Edits to a minibinder against a YdhG-like domain-containing protein

The target was a YdhG-like domain-containing protein from Bacteroidota.

Target sequence: MITKLESYYLSKPEPYQSCLLALRDIILQANAEIYHERKFQIPFFAYRGKKLGYLWLNGKKLMLGFCLDKSLQEVIPGFKLKDKYESMQIDPNADIPIEVILLKLNYYLSLIDRALPD

Starting binder, 69 residues: SRLRREIARHLKRHGISLATYRKYRDAVRGWFVDGDDDPAKEREIDEAFERSPALQIAVFMAVRNGVNN

Modelled complex:
């Protein structure tokens, strides 16, 4: 039986389906502790129990978004309101900007790591 | 203003009241910003979006522009 999360990806038309699956893999492969689930009817990613980001398709607009708790601002020097969320539009017909995505992703992972004991 | 008009057209097209849109927009923004992890509230939002995919779209049109446009 297909999960609700798998159903999200498989329900999308090409070229968006393939692009979304590739983005999922890029995000999950960036760190073994990243987990994702279907929340608010879209894929949401988490890291060490903290919100990280989401994938969202609206018509022809494919968005990769980042979303961190405001509470991180209280424990991380240099964390700013703009760091708690931002988004970028992905062109499913172009090469995925993997280096940019990983740079942003690793930045947010580091913010979460700085806030957590370990 | 262009985003506001796009959202308003979407709401009208799908028969979604402004009050319903604002309720769920504010709830999701709170979840994003404040880390409001109330499971009952998350479930209510998720059920509303399951019943109305158009509502989910409208809300996320608004929240994705909260920081960077």
């Amino acid at each position: 039986m297909i999960t609700k999360l798998e159903s999200y990806y498989l329900s999308k038309p090409e070229p968006y389906q393939s692009c979304l699956l590739a983005l999922r893999d890029i995000i999950l492969q960036a760190n073994a502790e990243i987990y994702h689930e279907r929340k608010f009817q879209i894929p949401f990613f988490a890291y060490r129990g903290k919100k990280l980001g989401y994938l969202w398709l609206n018509g022809k607009k494919l968005m990769l978004g980042f979303c961190l708790d405001k509470s991180l601002q209280e424990v991380i020097p240099g964390f700013k309101l703009k760091d708690k969320y931002e988004s970028m539009q992905i062109d499913p017909n172009a090469d995925i900007p993997i280096e940019v995505i990983l740079l942003k992703l690793n930045y947010y992972l580091s913010l979460i790591d700085r806030a957590l004991p370990d | 203003s262009r985003l506001r008009r796009e959202i308003a057209r979407h709401l009208k097209r799908h028969g979604i009241s402004l009050a319903t849109y604002r309720k769920y927009r504010d709830a999701v923004r709170g979840w994003f910003v404040d880390g409001d992890d109330d499971p009952a509230k998350e479930r209510e939002i998720d059920e509303a979006f399951e019943r109305s995919p158009a509502l989910q779209i409208a809300v996320f049109m608004a929240v994705r522009n909260g920081v960077n446009n």

Every structure and binding effect described here was predicted by computation, not measured.

1. The first candidate combined F49S and V67F, and it ranked lower than the starting design, which remained the reference for comparison. In helix 3, Phe49 had lain against the target's Phe40 and Gln41; serine still touched Phe40 but met Gln41 only through a backbone hydrogen bond. Loop residue 67 lost its contact with target Tyr85, and binder Asp46 lost hydrogen bonds to Gln41. Either edit could have been responsible.

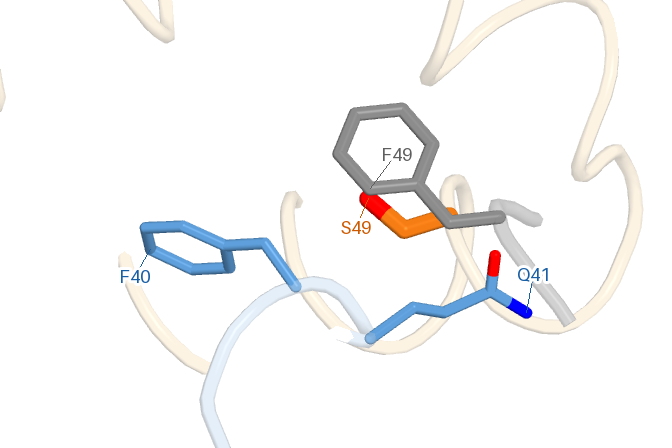
F49S beside target Phe40 and Gln41, with the old side chain in gray, the new one in orange and target residues in blue. In every panel, a dashed line is a polar contact in that particular model; the text goes by what most predictions agree on, which may be fewer bonds.

2. The pair I45S and N68I was computed to be unfavorable and was dropped. Serine in helix 3 still reached target Phe40, though it offered the ring less nonpolar surface than isoleucine had. Loop residue Asn68 had only grazed the target's Tyr85, Glu86 and Ser87, and isoleucine found no lasting partner. The two effects could not be separated.

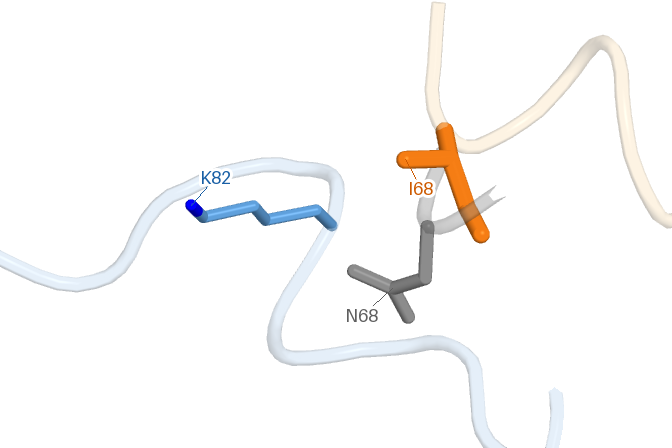
N68I near target Lys82, with the old binder superimposed on the new pose.

3. With D37Y, the binder was more likely to bind, by the model, and this candidate became the reference. The edit removed a loop salt bridge to target Lys51, and the tyrosine made no persistent contact in its place. Elsewhere, binder Asp34 gained a backbone hydrogen bond to Lys51, while Glu42 and Asp46 settled against the target's Lys39 and Phe40, respectively. The benefit may therefore have been indirect.

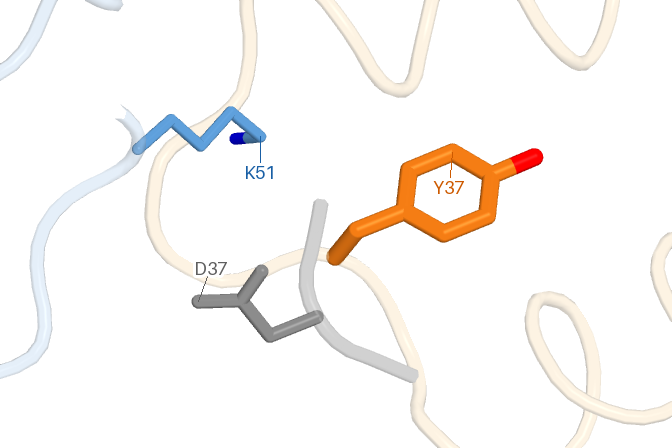
D37Y shown with target Lys51.

4. F60L ranked worse and was not kept. From helix 4, Phe60 had spanned the target's Phe40, Ile42, Phe44, Tyr54 and Trp56, whereas leucine reached only Ile42 and Trp56. Binder Glu42 and Asp46 also lost their packing against Phe40. The shorter, branched side chain probably covered too little of this broad hydrophobic patch.

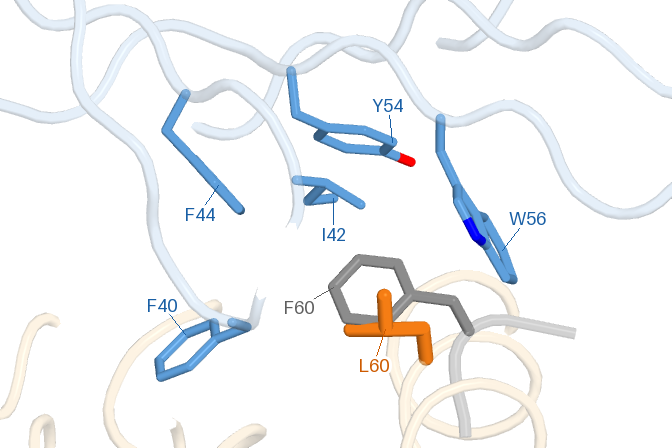
F60L among target Phe40, Ile42, Phe44, Tyr54 and Trp56.

5. Together, I45V and D46N in helix 3 were computed to be strongly unfavorable, and both were discarded. Valine preserved the contact with target Phe40. Asparagine retained part of the hydrogen bonding of Asp46, but lost the bonds to the side chain and backbone of target Gln41, along with the packing against Phe40. An amide replaces an accepting oxygen with a donor and removes the charge, which may have disrupted this network, although the smaller valine could also have contributed.

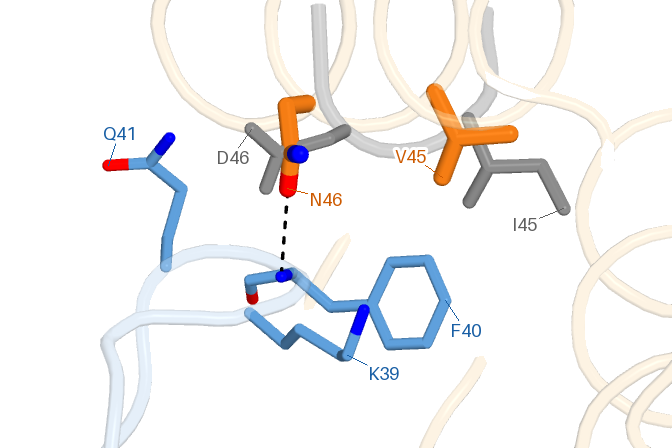
D46N and I45V beside target Lys39, Phe40 and Gln41.

6. M61V left the binder less likely to bind, by the model, so methionine stayed. Met61 in helix 4 had rested on target Trp56, while valine only skimmed Trp56 and Asn58. Binder Ile57 also lost contact with Trp56, and Gln56 lost its hydrogen bonds to that residue and the Phe40 backbone. A short, beta-branched residue, less suited to a helix, may have unsettled this whole face.

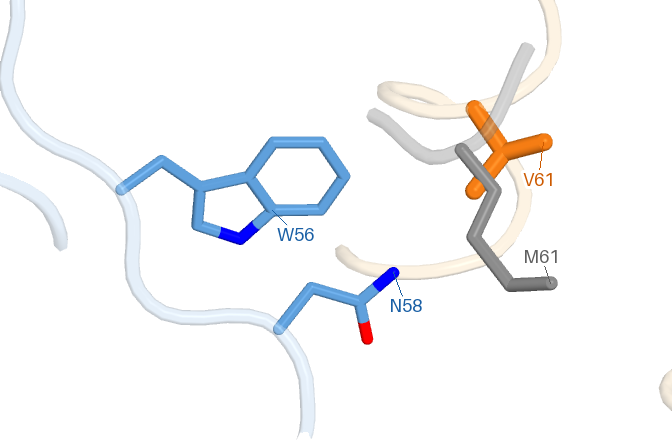
M61V near target Trp56 and Asn58.

7. A candidate carrying F32W and G35H ranked below the reference and was set aside. Phe32 in helix 2 had nestled among the target's Phe44, Tyr54, Cys67 and Tyr85. Tryptophan lost Phe44, and binder Phe60 lost Tyr54, which suggested crowding by the larger ring. Histidine in the following loop made only glancing contacts, as glycine had, but was not ruled out as a cause.

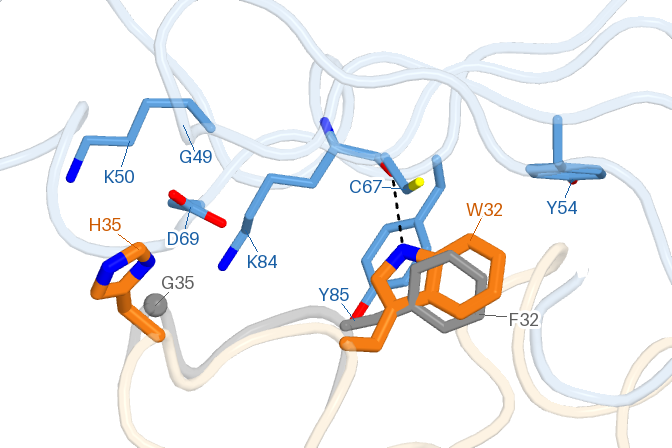
F32W and G35H with target Gly49, Lys50, Tyr54, Cys67, Asp69, Lys84 and Tyr85.

8. V28F was computed to be favorable and joined D37Y in a new reference. Valine in helix 2 had made no consistent contact, whereas phenylalanine reached target Phe40, plausibly adding cover to a ring already flanked by binder Trp31 and Ile45. Binder Arg64 also gained hydrogen bonds to target Ser87 and the Tyr85 backbone, although the salt bridge from binder Glu50 to target Lys4 disappeared.

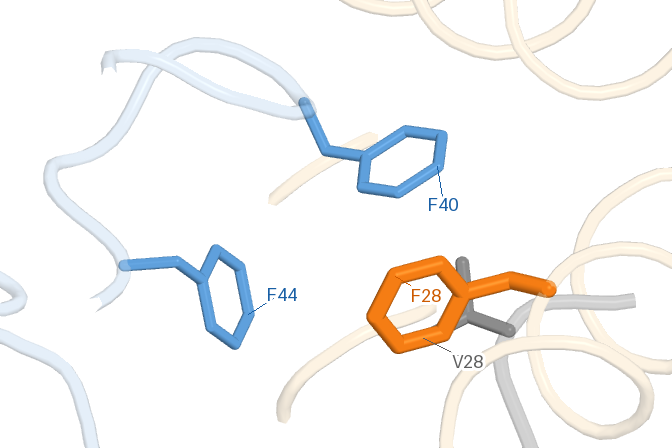
V28F beside target Phe40 and Phe44.

9. Y37N ranked about level with the reference, which was retained. In that structure, Tyr37 had come to form hydrogen bonds from its loop to the target's Lys51 and Asp69. Asparagine engaged neither, so these bonds apparently contributed little.

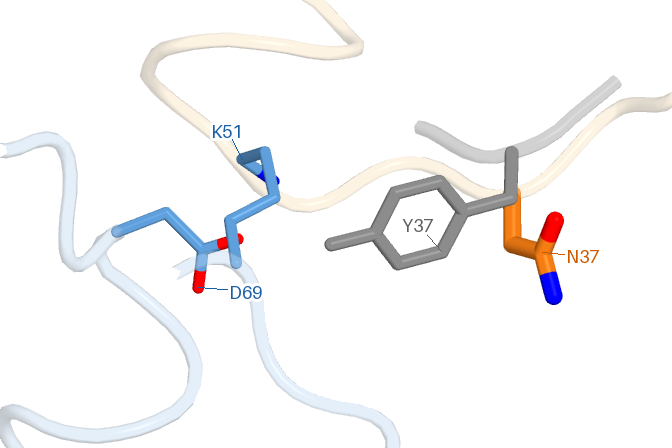
Y37N shown with target Lys51 and Asp69.

10. Y37F was computed to be neutral and was not adopted. Removing the hydroxyl abolished the same bonds to target Lys51 and Asp69. Since asparagine, phenylalanine and tyrosine fared alike, the earlier gain may have come from removing aspartate, perhaps because its charge lay near the target's acidic Asp69.

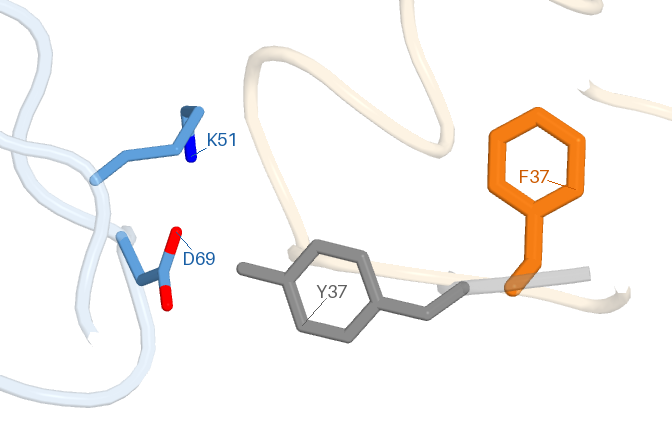
Y37F shown with target Lys51 and Asp69.

11. With E50R, the binder was about as likely to bind, by the model, and glutamate was kept. Arginine in helix 3 leaned on target Gln41 as glutamate had, while binder Asp46 lost a backbone hydrogen bond to that residue. Tolerance of the reversal suggested that this contact depended little on charge.

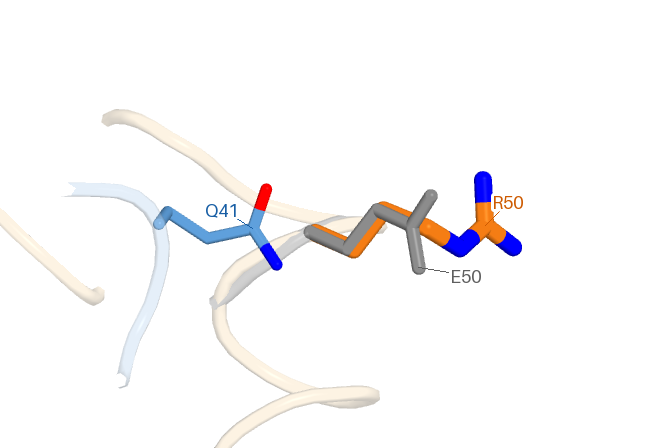
E50R beside target Gln41.

12. N69F ranked neither higher nor lower and was left out. At the binder's C-terminus, neither asparagine nor phenylalanine held any contact with the target, so the added ring presumably had nothing to bury itself against.

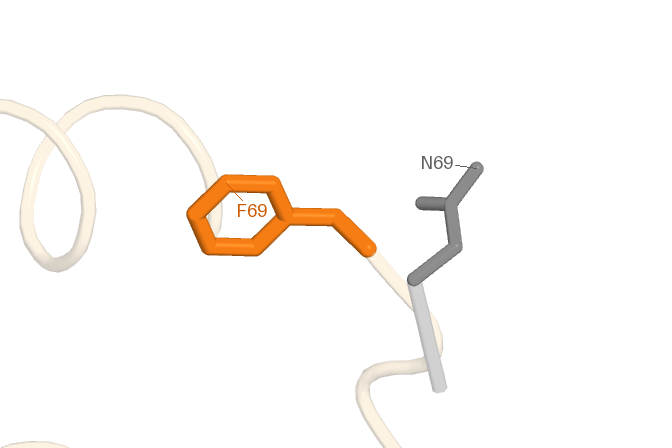
N69F, with no target residue close enough to be drawn.

13. The combination of Y37N and E50L was computed to be roughly neutral, leaving the reference unchanged. Asparagine again gave up the loop's hydrogen bonds to target Lys51 and Asp69, while leucine maintained the helix 3 contact with target Gln41. Binder Asp34 gained a salt bridge to target Lys70. Both edited positions again appeared permissive.

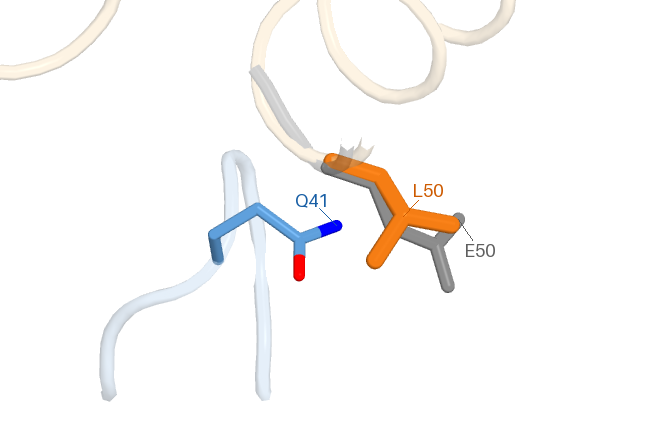
E50L beside target Gln41.

14. F32E made the binder far less likely to bind, by the model, and was rejected. Glutamate preserved the backbone hydrogen bond from helix 2 to target Lys51 but lost all the packing against the target's Phe44, Tyr54, Cys67 and Tyr85. A carboxylate is costly to remove from water, and it probably could not substitute for a ring in this largely aromatic pocket.

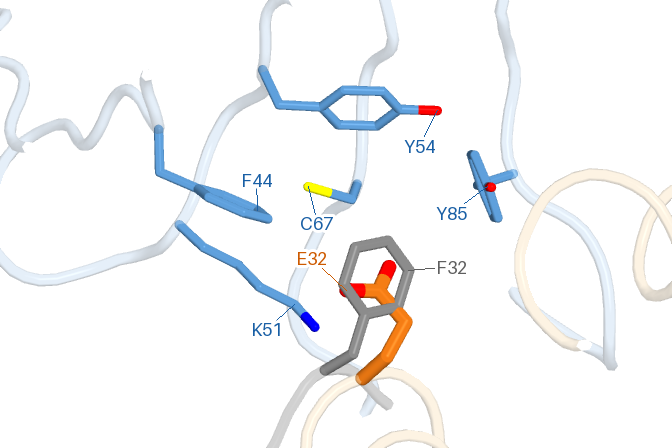
F32E among target Phe44, Lys51, Tyr54, Cys67 and Tyr85.

15. E42P ranked much worse and was not carried forward. Proline still touched target Phe40, but the salt bridge from Glu42 to target Lys39 was gone. Proline also lacks a backbone amide hydrogen and may have strained helix 3, so the penalty could not be assigned to the lost charge alone.

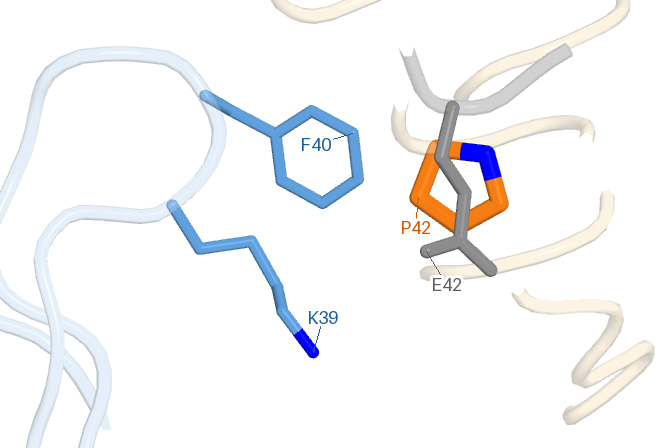
E42P beside target Lys39 and Phe40.

16. With I57V and F60M in helix 4, the candidate ranked higher and became the reference. Valine retained the contact with target Trp56 and added Asn58. Methionine gave up target Phe44 but held Ile42, Trp56 and Tyr54, the last of which leucine had failed to reach. Binder Gln56 regained its hydrogen bond to the target's Phe40 backbone. A long, flexible side chain beside a smaller neighbor may have seated the helix better, but neither edit was tested alone.

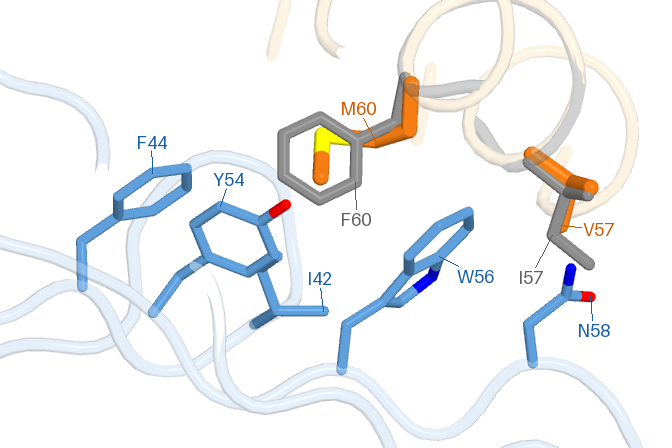
F60M and I57V with target Ile42, Phe44, Tyr54, Trp56 and Asn58.

17. V57T ranked about the same as the reference, and valine stayed. Threonine, similar in shape but more polar, only brushed the target's Trp56 and Asn58, and binder Gln56 lost its hydrogen bond to Trp56. Close packing at binder position 57 thus seemed dispensable.

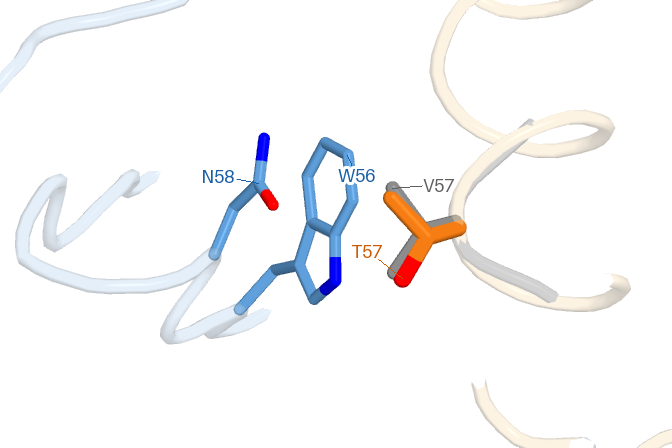
V57T near target Trp56 and Asn58.

The best design overall was candidate 16, carrying V28F, D37Y, I57V and F60M. It ranked far better than the starting binder, and its interface was predicted with confidence.

Final sequence: SRLRREIARHLKRHGISLATYRKYRDAFRGWFVDGDYDPAKEREIDEAFERSPALQVAVMMAVRNGVNN

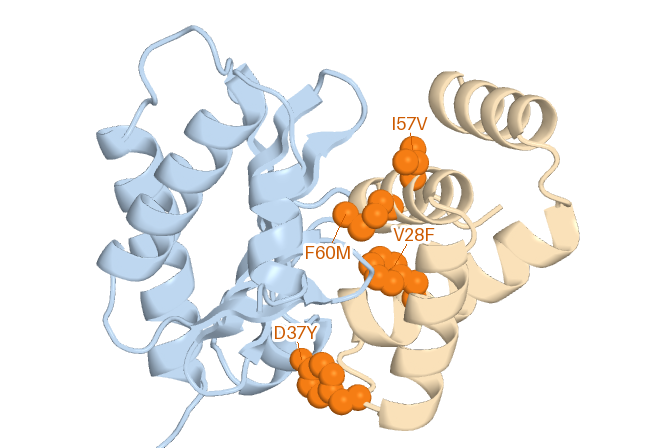
The final complex, with the target in pale blue, the binder in pale orange and the side chains that differ from the start as orange spheres.

Against this target, the predictions favored hydrophobic coverage of its aromatic surface. Binder Phe32 suited the pocket formed by the target's Phe44, Tyr54, Cys67 and Tyr85, while binder Phe28, Trp31, Ile45 and Phe49 surrounded target Phe40. Around the target's Tyr54 and Trp56, they favored side chains with reach: methionine at binder position 61, and methionine at 60 paired with valine at 57. They also favored keeping the binder's Glu42 opposite target Lys39 and Asp46 beside target Gln41, although the evidence for Asp46 came from a paired edit.

The changes to avoid, by these predictions, were glutamate at binder position 32, proline at 42, leucine at 60, valine at 61 and a return to aspartate at 37. Enlarging Phe32, neutralizing Asp46 and shrinking Ile45 or Phe49 were suspect, having appeared only in unfavorable pairs. Binder position 37 accepted each uncharged residue tried, 57 accepted threonine, and 50 and 69 were indifferent to the substitutions made there.